Q: The target is a STAS domain-containing protein from Sphingomonas: MDSTLPLPEAADDRALRLPAHGTTVTAEDLRVRFVLAADLDDTIEVDASEVESVGQAVLQLLVAARNEAMANGQRFRIANPSQAFVNRVTSCRMAAAIGLETGDVL

The starting design is an 82-residue minibinder: NPNSWLAMLLDNMDVISEAYKKVQKIVKKDKKKHGKVTKKTKKEIKSLLSPIYDDILKGYPPSDSIPSKEANIKLHMEIILA

A model of the two together, with the target as the first chain:
Amino acid sequence: MDSTLPLPEAADDRALRLPAHGTTVTAEDLRVRFVLAADLDDTIEVDASEVESVGQAVLQLLVAARNEAMANGQRFRIANPSQAFVNRVTSCRMAAAIGLETGDVL
Amino acid sequence: NPNSWLAMLLDNMDVISEAYKKVQKIVKKDKKKHGKVTKKTKKEIKSLLSPIYDDILKGYPPSDSIPSKEANIKLHMEIILA
Repeated sequence: MDSTLPLPEAADDRALRLPAHGTTVTAEDLRVRFVLAADLDDTIEVDASEVESVGQAVLQLLVAARNEAMANGQRFRIANPSQAFVNRVTSCRMAAAIGLETGDVL
Repeated sequence: NPNSWLAMLLDNMDVISEAYKKVQKIVKKDKKKHGKVTKKTKKEIKSLLSPIYDDILKGYPPSDSIPSKEANIKLHMEIILA
């Protein structure tokens, strides 16, 4: 009703941008964006550059989204993860489960 | 796919988030009292989550893409206890 967040450019953008604060309210927006991304590309990219906090529900969604992409023969990638995102995911030991595999960080 | 794991989670995010809040209170209380989440409390959390995931899973036909009740509870707990 009162959300003024920028809408994703579903037709032109292949990356899903996670909001700074992931909550249950953002879940419907993510649902639409995951569906559109899966229809548009063989790689689903989720941009985590703006993340300041990530909640339980969003983490579970990312795990399920990665599993679904792989079942469909698609690649799943977390792009530009913020330090806050990395810290939370690492503390939960969830990096592999959501495909946080930059390979660059050794 | 409306019967995928992703669809299940999206359709039940409110229930899952409420369950998380209840469990978080239990975890916070146990850590304050005992300095850790005790084995007794882990069992209590599983008992709380079990009927919740039973109800959620009733809405979905059995599928290779939807993890078992036990696997769903395990993921929920891994995130909470981290």

How does it sit on the target?

A: The binder's first helix lays Trp5, Leu6, Leu9, Leu10 and Met13 across a helical surface around target Leu61. Its third helix brings Leu75 and Ile79 alongside target Gln60. These structures, and the effect of every sequence change, are computed rather than measured. Each variant is compared with the template, the best design so far.

Q: What does E78Q do in the third helix?

A: Binder Glu78 has no steady target contact. With glutamine, predicted affinity increases, and E78Q joins the template. Gln78 hydrogen-bonds to the backbone of target Cys92 and Arg93, probably because an amide can donate hydrogen bonds where a carboxylate cannot. Binder Ile79 gains a backbone hydrogen bond with target Arg88, though some contacts with target Arg31 and Gln60 lapse.

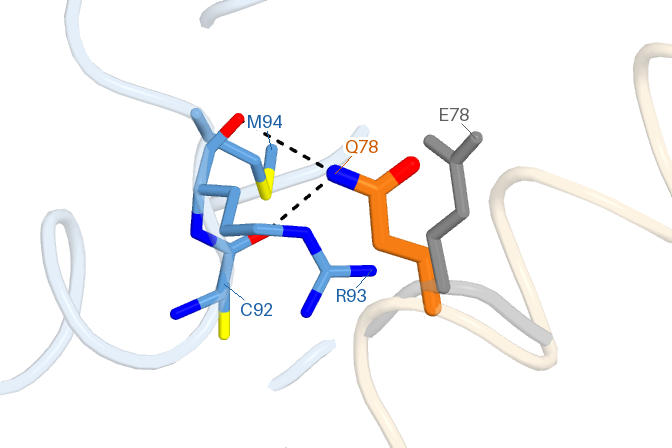
E78Q is shown with the old side chain gray, the new one orange, and target Cys92, Arg93 and Met94 blue. Throughout, dashed lines are the polar contacts of just the one model drawn; the text follows the consensus of the predictions, so the two can differ.

Q: And W5L, in the first helix?

A: Binder Trp5 rests against target Val63, Ala64 and Asn67. Predicted affinity decreases, so tryptophan stays. Leucine cannot be placed reliably, but it plausibly covers less of this patch than the broad indole ring.

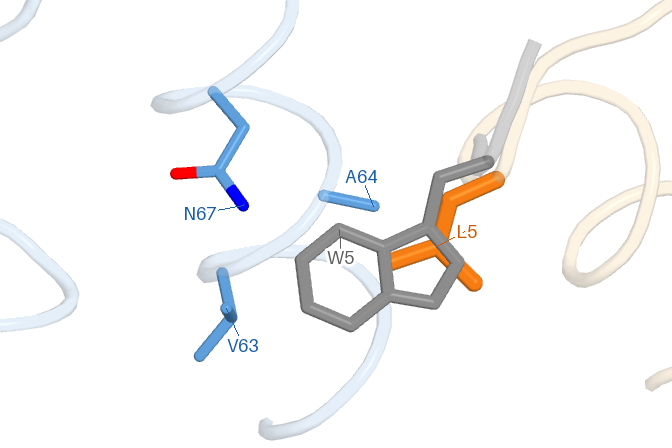
W5L is shown beside target Val63, Ala64 and Asn67.

Q: What about L9I, a turn further along?

A: Binder Leu9 touches target Gln60 and Leu61. The substitution increases predicted affinity and is kept. Ile9 has the same partners, while binder Leu10 and Met13 reach target Leu30, and binder Asp11 regains its salt bridge to target Arg31. The different branching may seat the helix better.

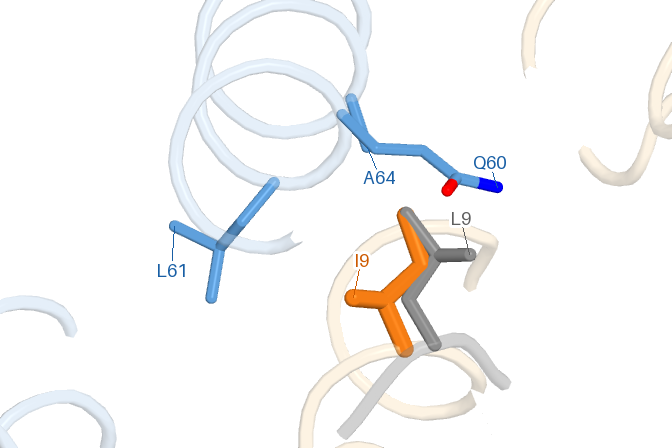
L9I appears with target Gln60, Leu61 and Ala64.

Q: How does Y20D fare?

A: Binder Tyr20, in the first helix, lies against target Gln56 and Ala57 and hydrogen-bonds to Gln60. Predicted affinity increases, and Y20D is carried forward. Asp20 and binder His76 both form hydrogen bonds to target Gln56, suggesting that a small polar residue lets partners gather around that amide.

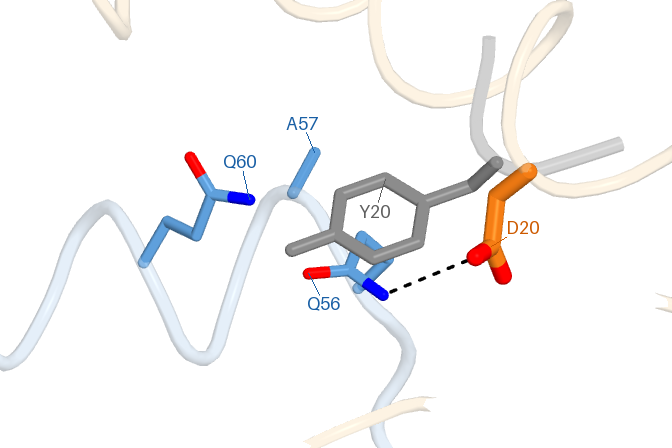
Y20D is drawn with target Gln56, Ala57 and Gln60.

Q: What happens with M13Y?

A: Binder Met13 meets target Ala27, Ala57 and Leu61 from the first helix. Predicted affinity is about the same, so methionine remains. Tyrosine keeps both alanines and trades Leu61 for target Thr23, Thr24 and Val58, so gains and losses may cancel.

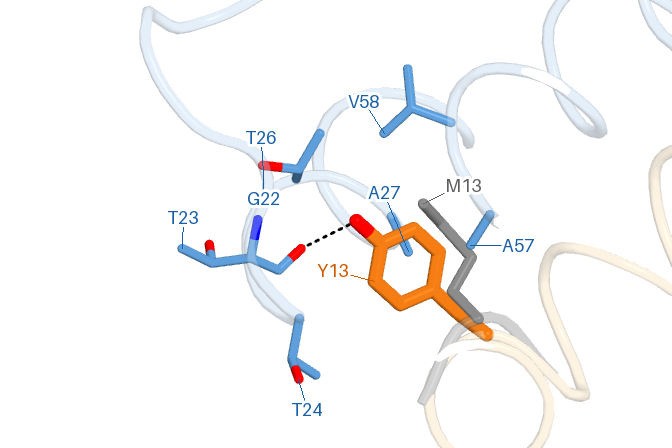
M13Y is shown among target Thr23, Thr24, Ala27, Ala57 and Val58.

Q: And D11E, on the same helix?

A: Binder Asp11 forms a salt bridge with target Arg31. The variant leaves predicted affinity essentially unchanged and is not adopted. Glutamate makes the same bridge, so either length apparently serves.

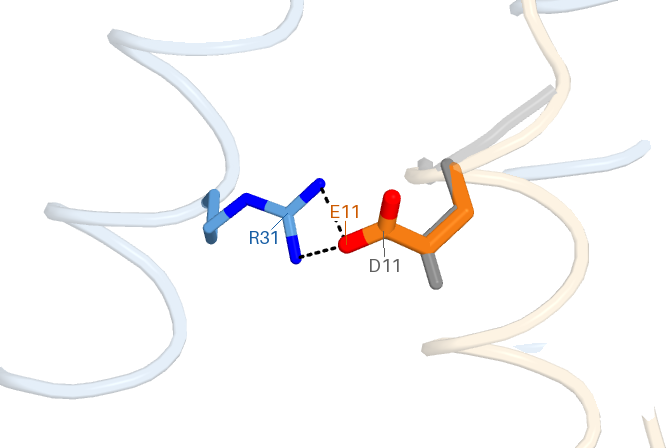
D11E appears beside target Arg31.

Q: What about L6Y+I9F together?

A: Binder Leu6 nestles among target Phe34, Leu61, Ala64, Ala65 and Glu68, while binder Ile9 touches target Gln60 and Leu61. Predicted affinity decreases sharply, and the template stands. The rings retain most local contacts, but further along, binder Met13 and Ile16 lose target Ala57, and binder Asp20 loses its hydrogen bond to target Gln56. Extra bulk may displace the helix, though neither substitution can be blamed alone.

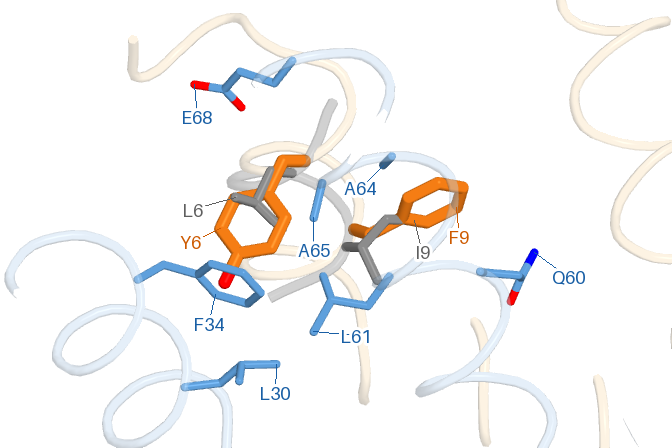
L6Y+I9F is drawn with target Phe34, Gln60, Leu61, Ala64, Ala65 and Glu68.

Q: What does reversing a charge with D14K do?

A: Binder Asp14, in the first helix, has no stable partner on the target here. Predicted affinity holds level, and aspartate stays. Lysine finds no partner either, which probably explains the indifference.

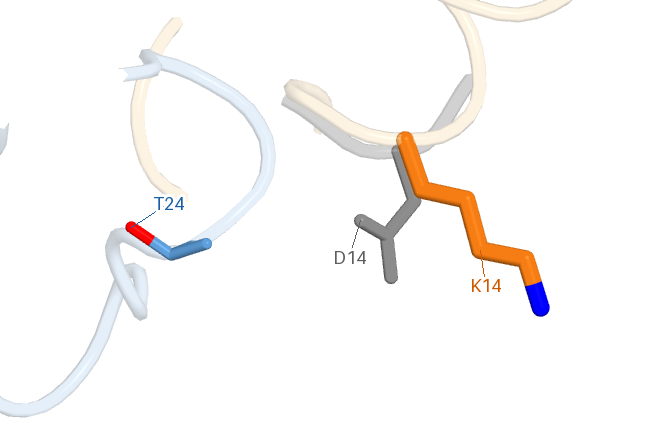
D14K is shown near target Thr24.

Q: How does W5Y compare with the template?

A: Binder Trp5 spans target Val63, Ala64 and Asn67. With tyrosine, predicted affinity decreases, so tryptophan is retained. Tyr5 reaches only Ala64, and binder Asp20 and His76 lose their hydrogen bonds to target Gln56. Taken with W5L, this suggests that the patch needs the indole's breadth.

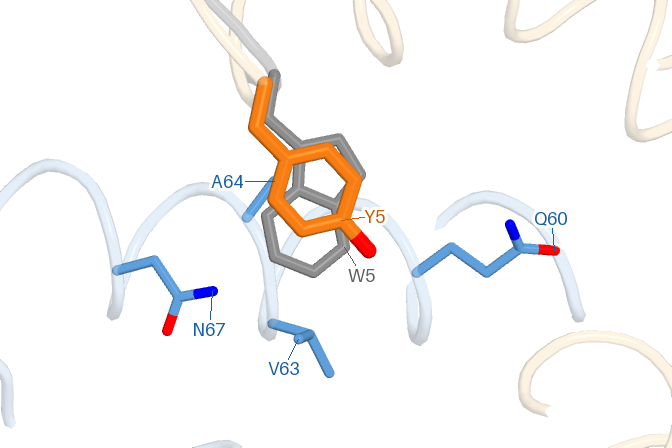
W5Y appears with target Gln60, Val63, Ala64 and Asn67.

Q: And L75T, in the third helix?

A: Binder Leu75 leans on target Gln60. There is a large decrease in predicted affinity, and leucine stays. Threonine only grazes Gln60, and binder Asp20 loses its hydrogen bond to target Gln56. Threonine is probably too short, and its branching near the backbone also suits helices poorly.

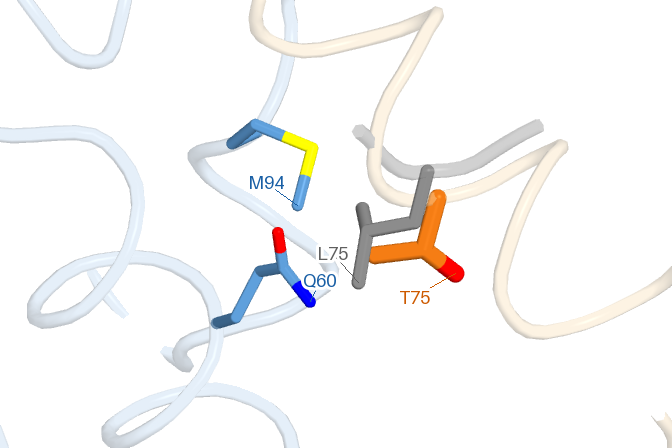
L75T is drawn beside target Gln60 and Met94.

Q: What comes of N1S+I80A?

A: Binder Asn1, in the opening loop, has no lasting target contact, and binder Ile80, in the third helix, just brushes target Gln56. Predicted affinity increases, so both substitutions enter the template. Ser1 and Ala80 are as uninvolved as their predecessors. The contacts do not explain the gain, and neither change can be credited separately.

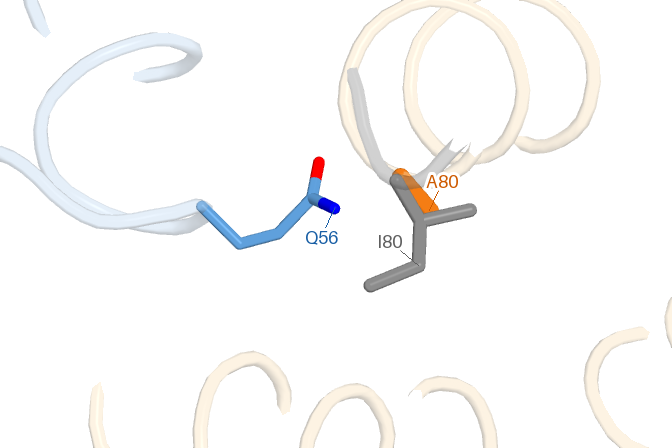
N1S+I80A is shown with target Gln56.

Q: What about H76Y?

A: From the third helix, binder His76 hydrogen-bonds to target Gln56 and Gln60, and also meets Gln56 through packing and a backbone hydrogen bond. Predicted affinity hardly moves, so histidine remains. Tyrosine preserves only the packing and backbone bond, implying that the other bonds are dispensable or offset by shifts along the first helix.

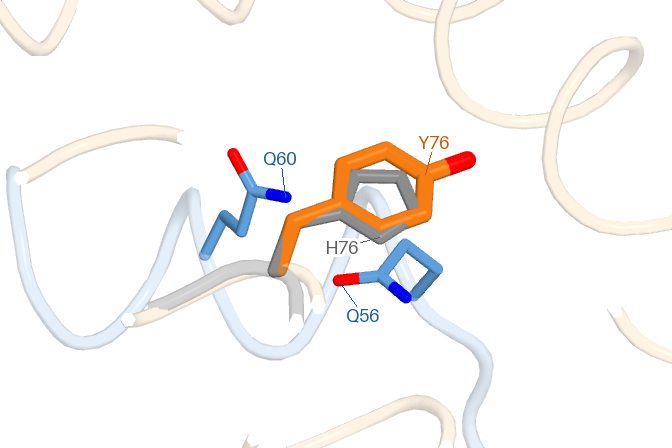
H76Y appears beside target Gln56 and Gln60.

Q: How does D14K behave on this template?

A: Binder Asp14 now touches target Thr24 and hydrogen-bonds to it. Predicted affinity is again about the same, and the template is unchanged. Lysine gives up that contact, which therefore seems to contribute little.

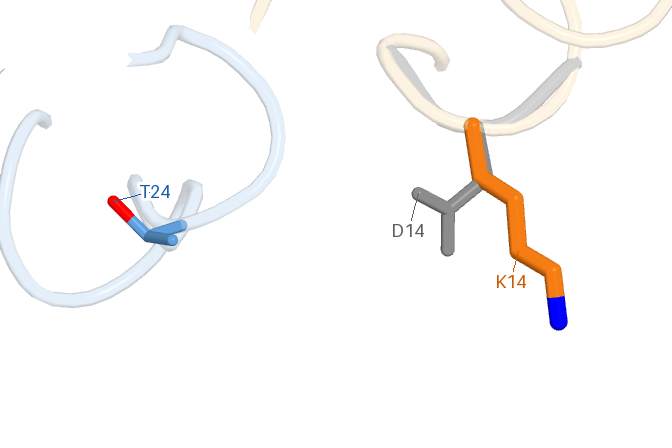
D14K is drawn with target Thr24.

Q: And H76F?

A: Binder His76 has its hydrogen bonds to target Gln56 and Gln60. Phenylalanine leaves predicted affinity steady and is not kept. Like tyrosine, it retains the packing and backbone bond with Gln56, so a ring here may be enough.

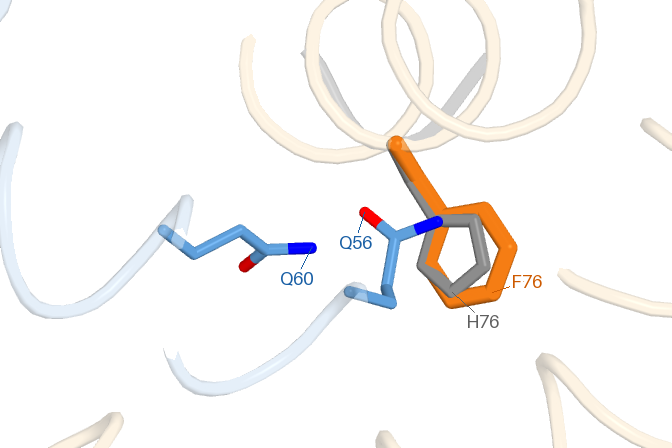
H76F is shown near target Gln56 and Gln60.

Q: What does L75R do?

A: Binder Leu75 sits against target Gln60. No clear change in predicted affinity follows, so leucine stays. Arginine lies against target Val63 instead. Its long aliphatic stem can probably supply packing that threonine cannot.

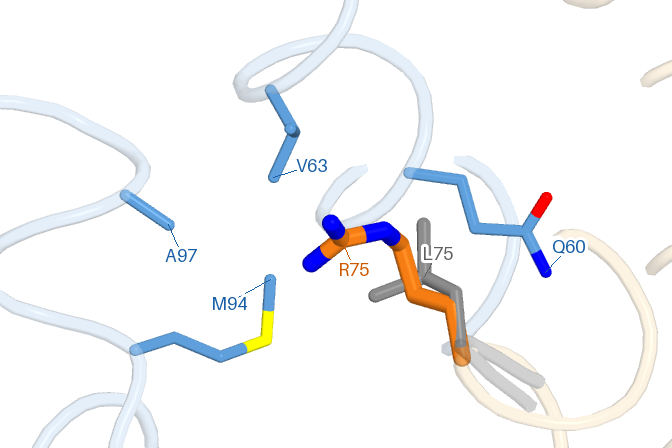
L75R appears among target Gln60, Val63, Met94 and Ala97.

Q: What about I16V, in the first helix?

A: Binder Ile16 contacts target Ala57. Predicted affinity is much the same, and isoleucine remains. Valine touches target Gln56 as well as Ala57, so the extra carbon appears unnecessary.

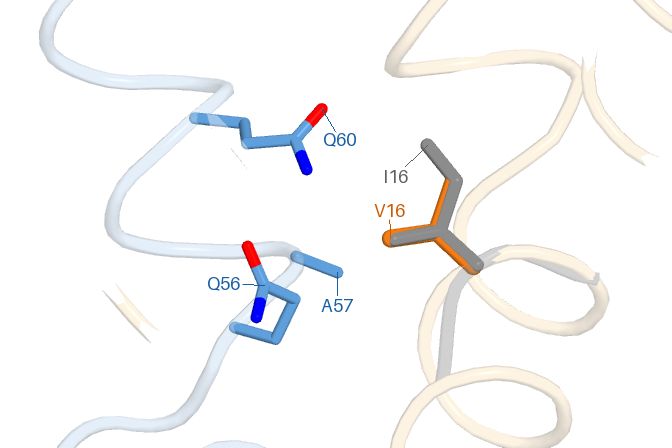
I16V is drawn with target Gln56, Ala57 and Gln60.

Q: Which design ranks best overall?

A: It carries N1S+L9I+Y20D+E78Q+I80A, with a confidently modelled interface and a large increase in predicted affinity over the start: SPNSWLAMILDNMDVISEADKKVQKIVKKDKKKHGKVTKKTKKEIKSLLSPIYDDILKGYPPSDSIPSKEANIKLHMQIALA

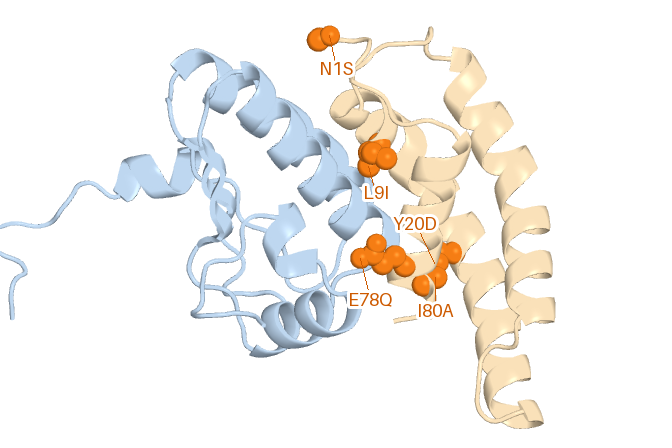
The whole complex is shown with the target pale blue, the binder pale orange, and side chains that differ from the start as orange spheres.

Q: So what does this target want from a binder?

A: The predictions favor a hydrophobic helix face with polar contacts beside it. On the binder, that means a broad tryptophan at position 5 over target Val63, Ala64 and Asn67, and aliphatic Leu6 and Ile9 around target Leu61. They also favor a small polar Asp20 facing target Gln56, a neutral Gln78 bonding to the backbone of target Cys92, and enough reach at position 75, from leucine or arginine. Ser1 and Ala80 are favored as a pair, for unclear reasons.

Binder positions 11, 13, 14, 16 and 76 tolerate the substitutions tried without benefiting. The predictions argue against shrinking Trp5, putting aromatic rings at positions 6 and 9 together, or shortening Leu75 to threonine.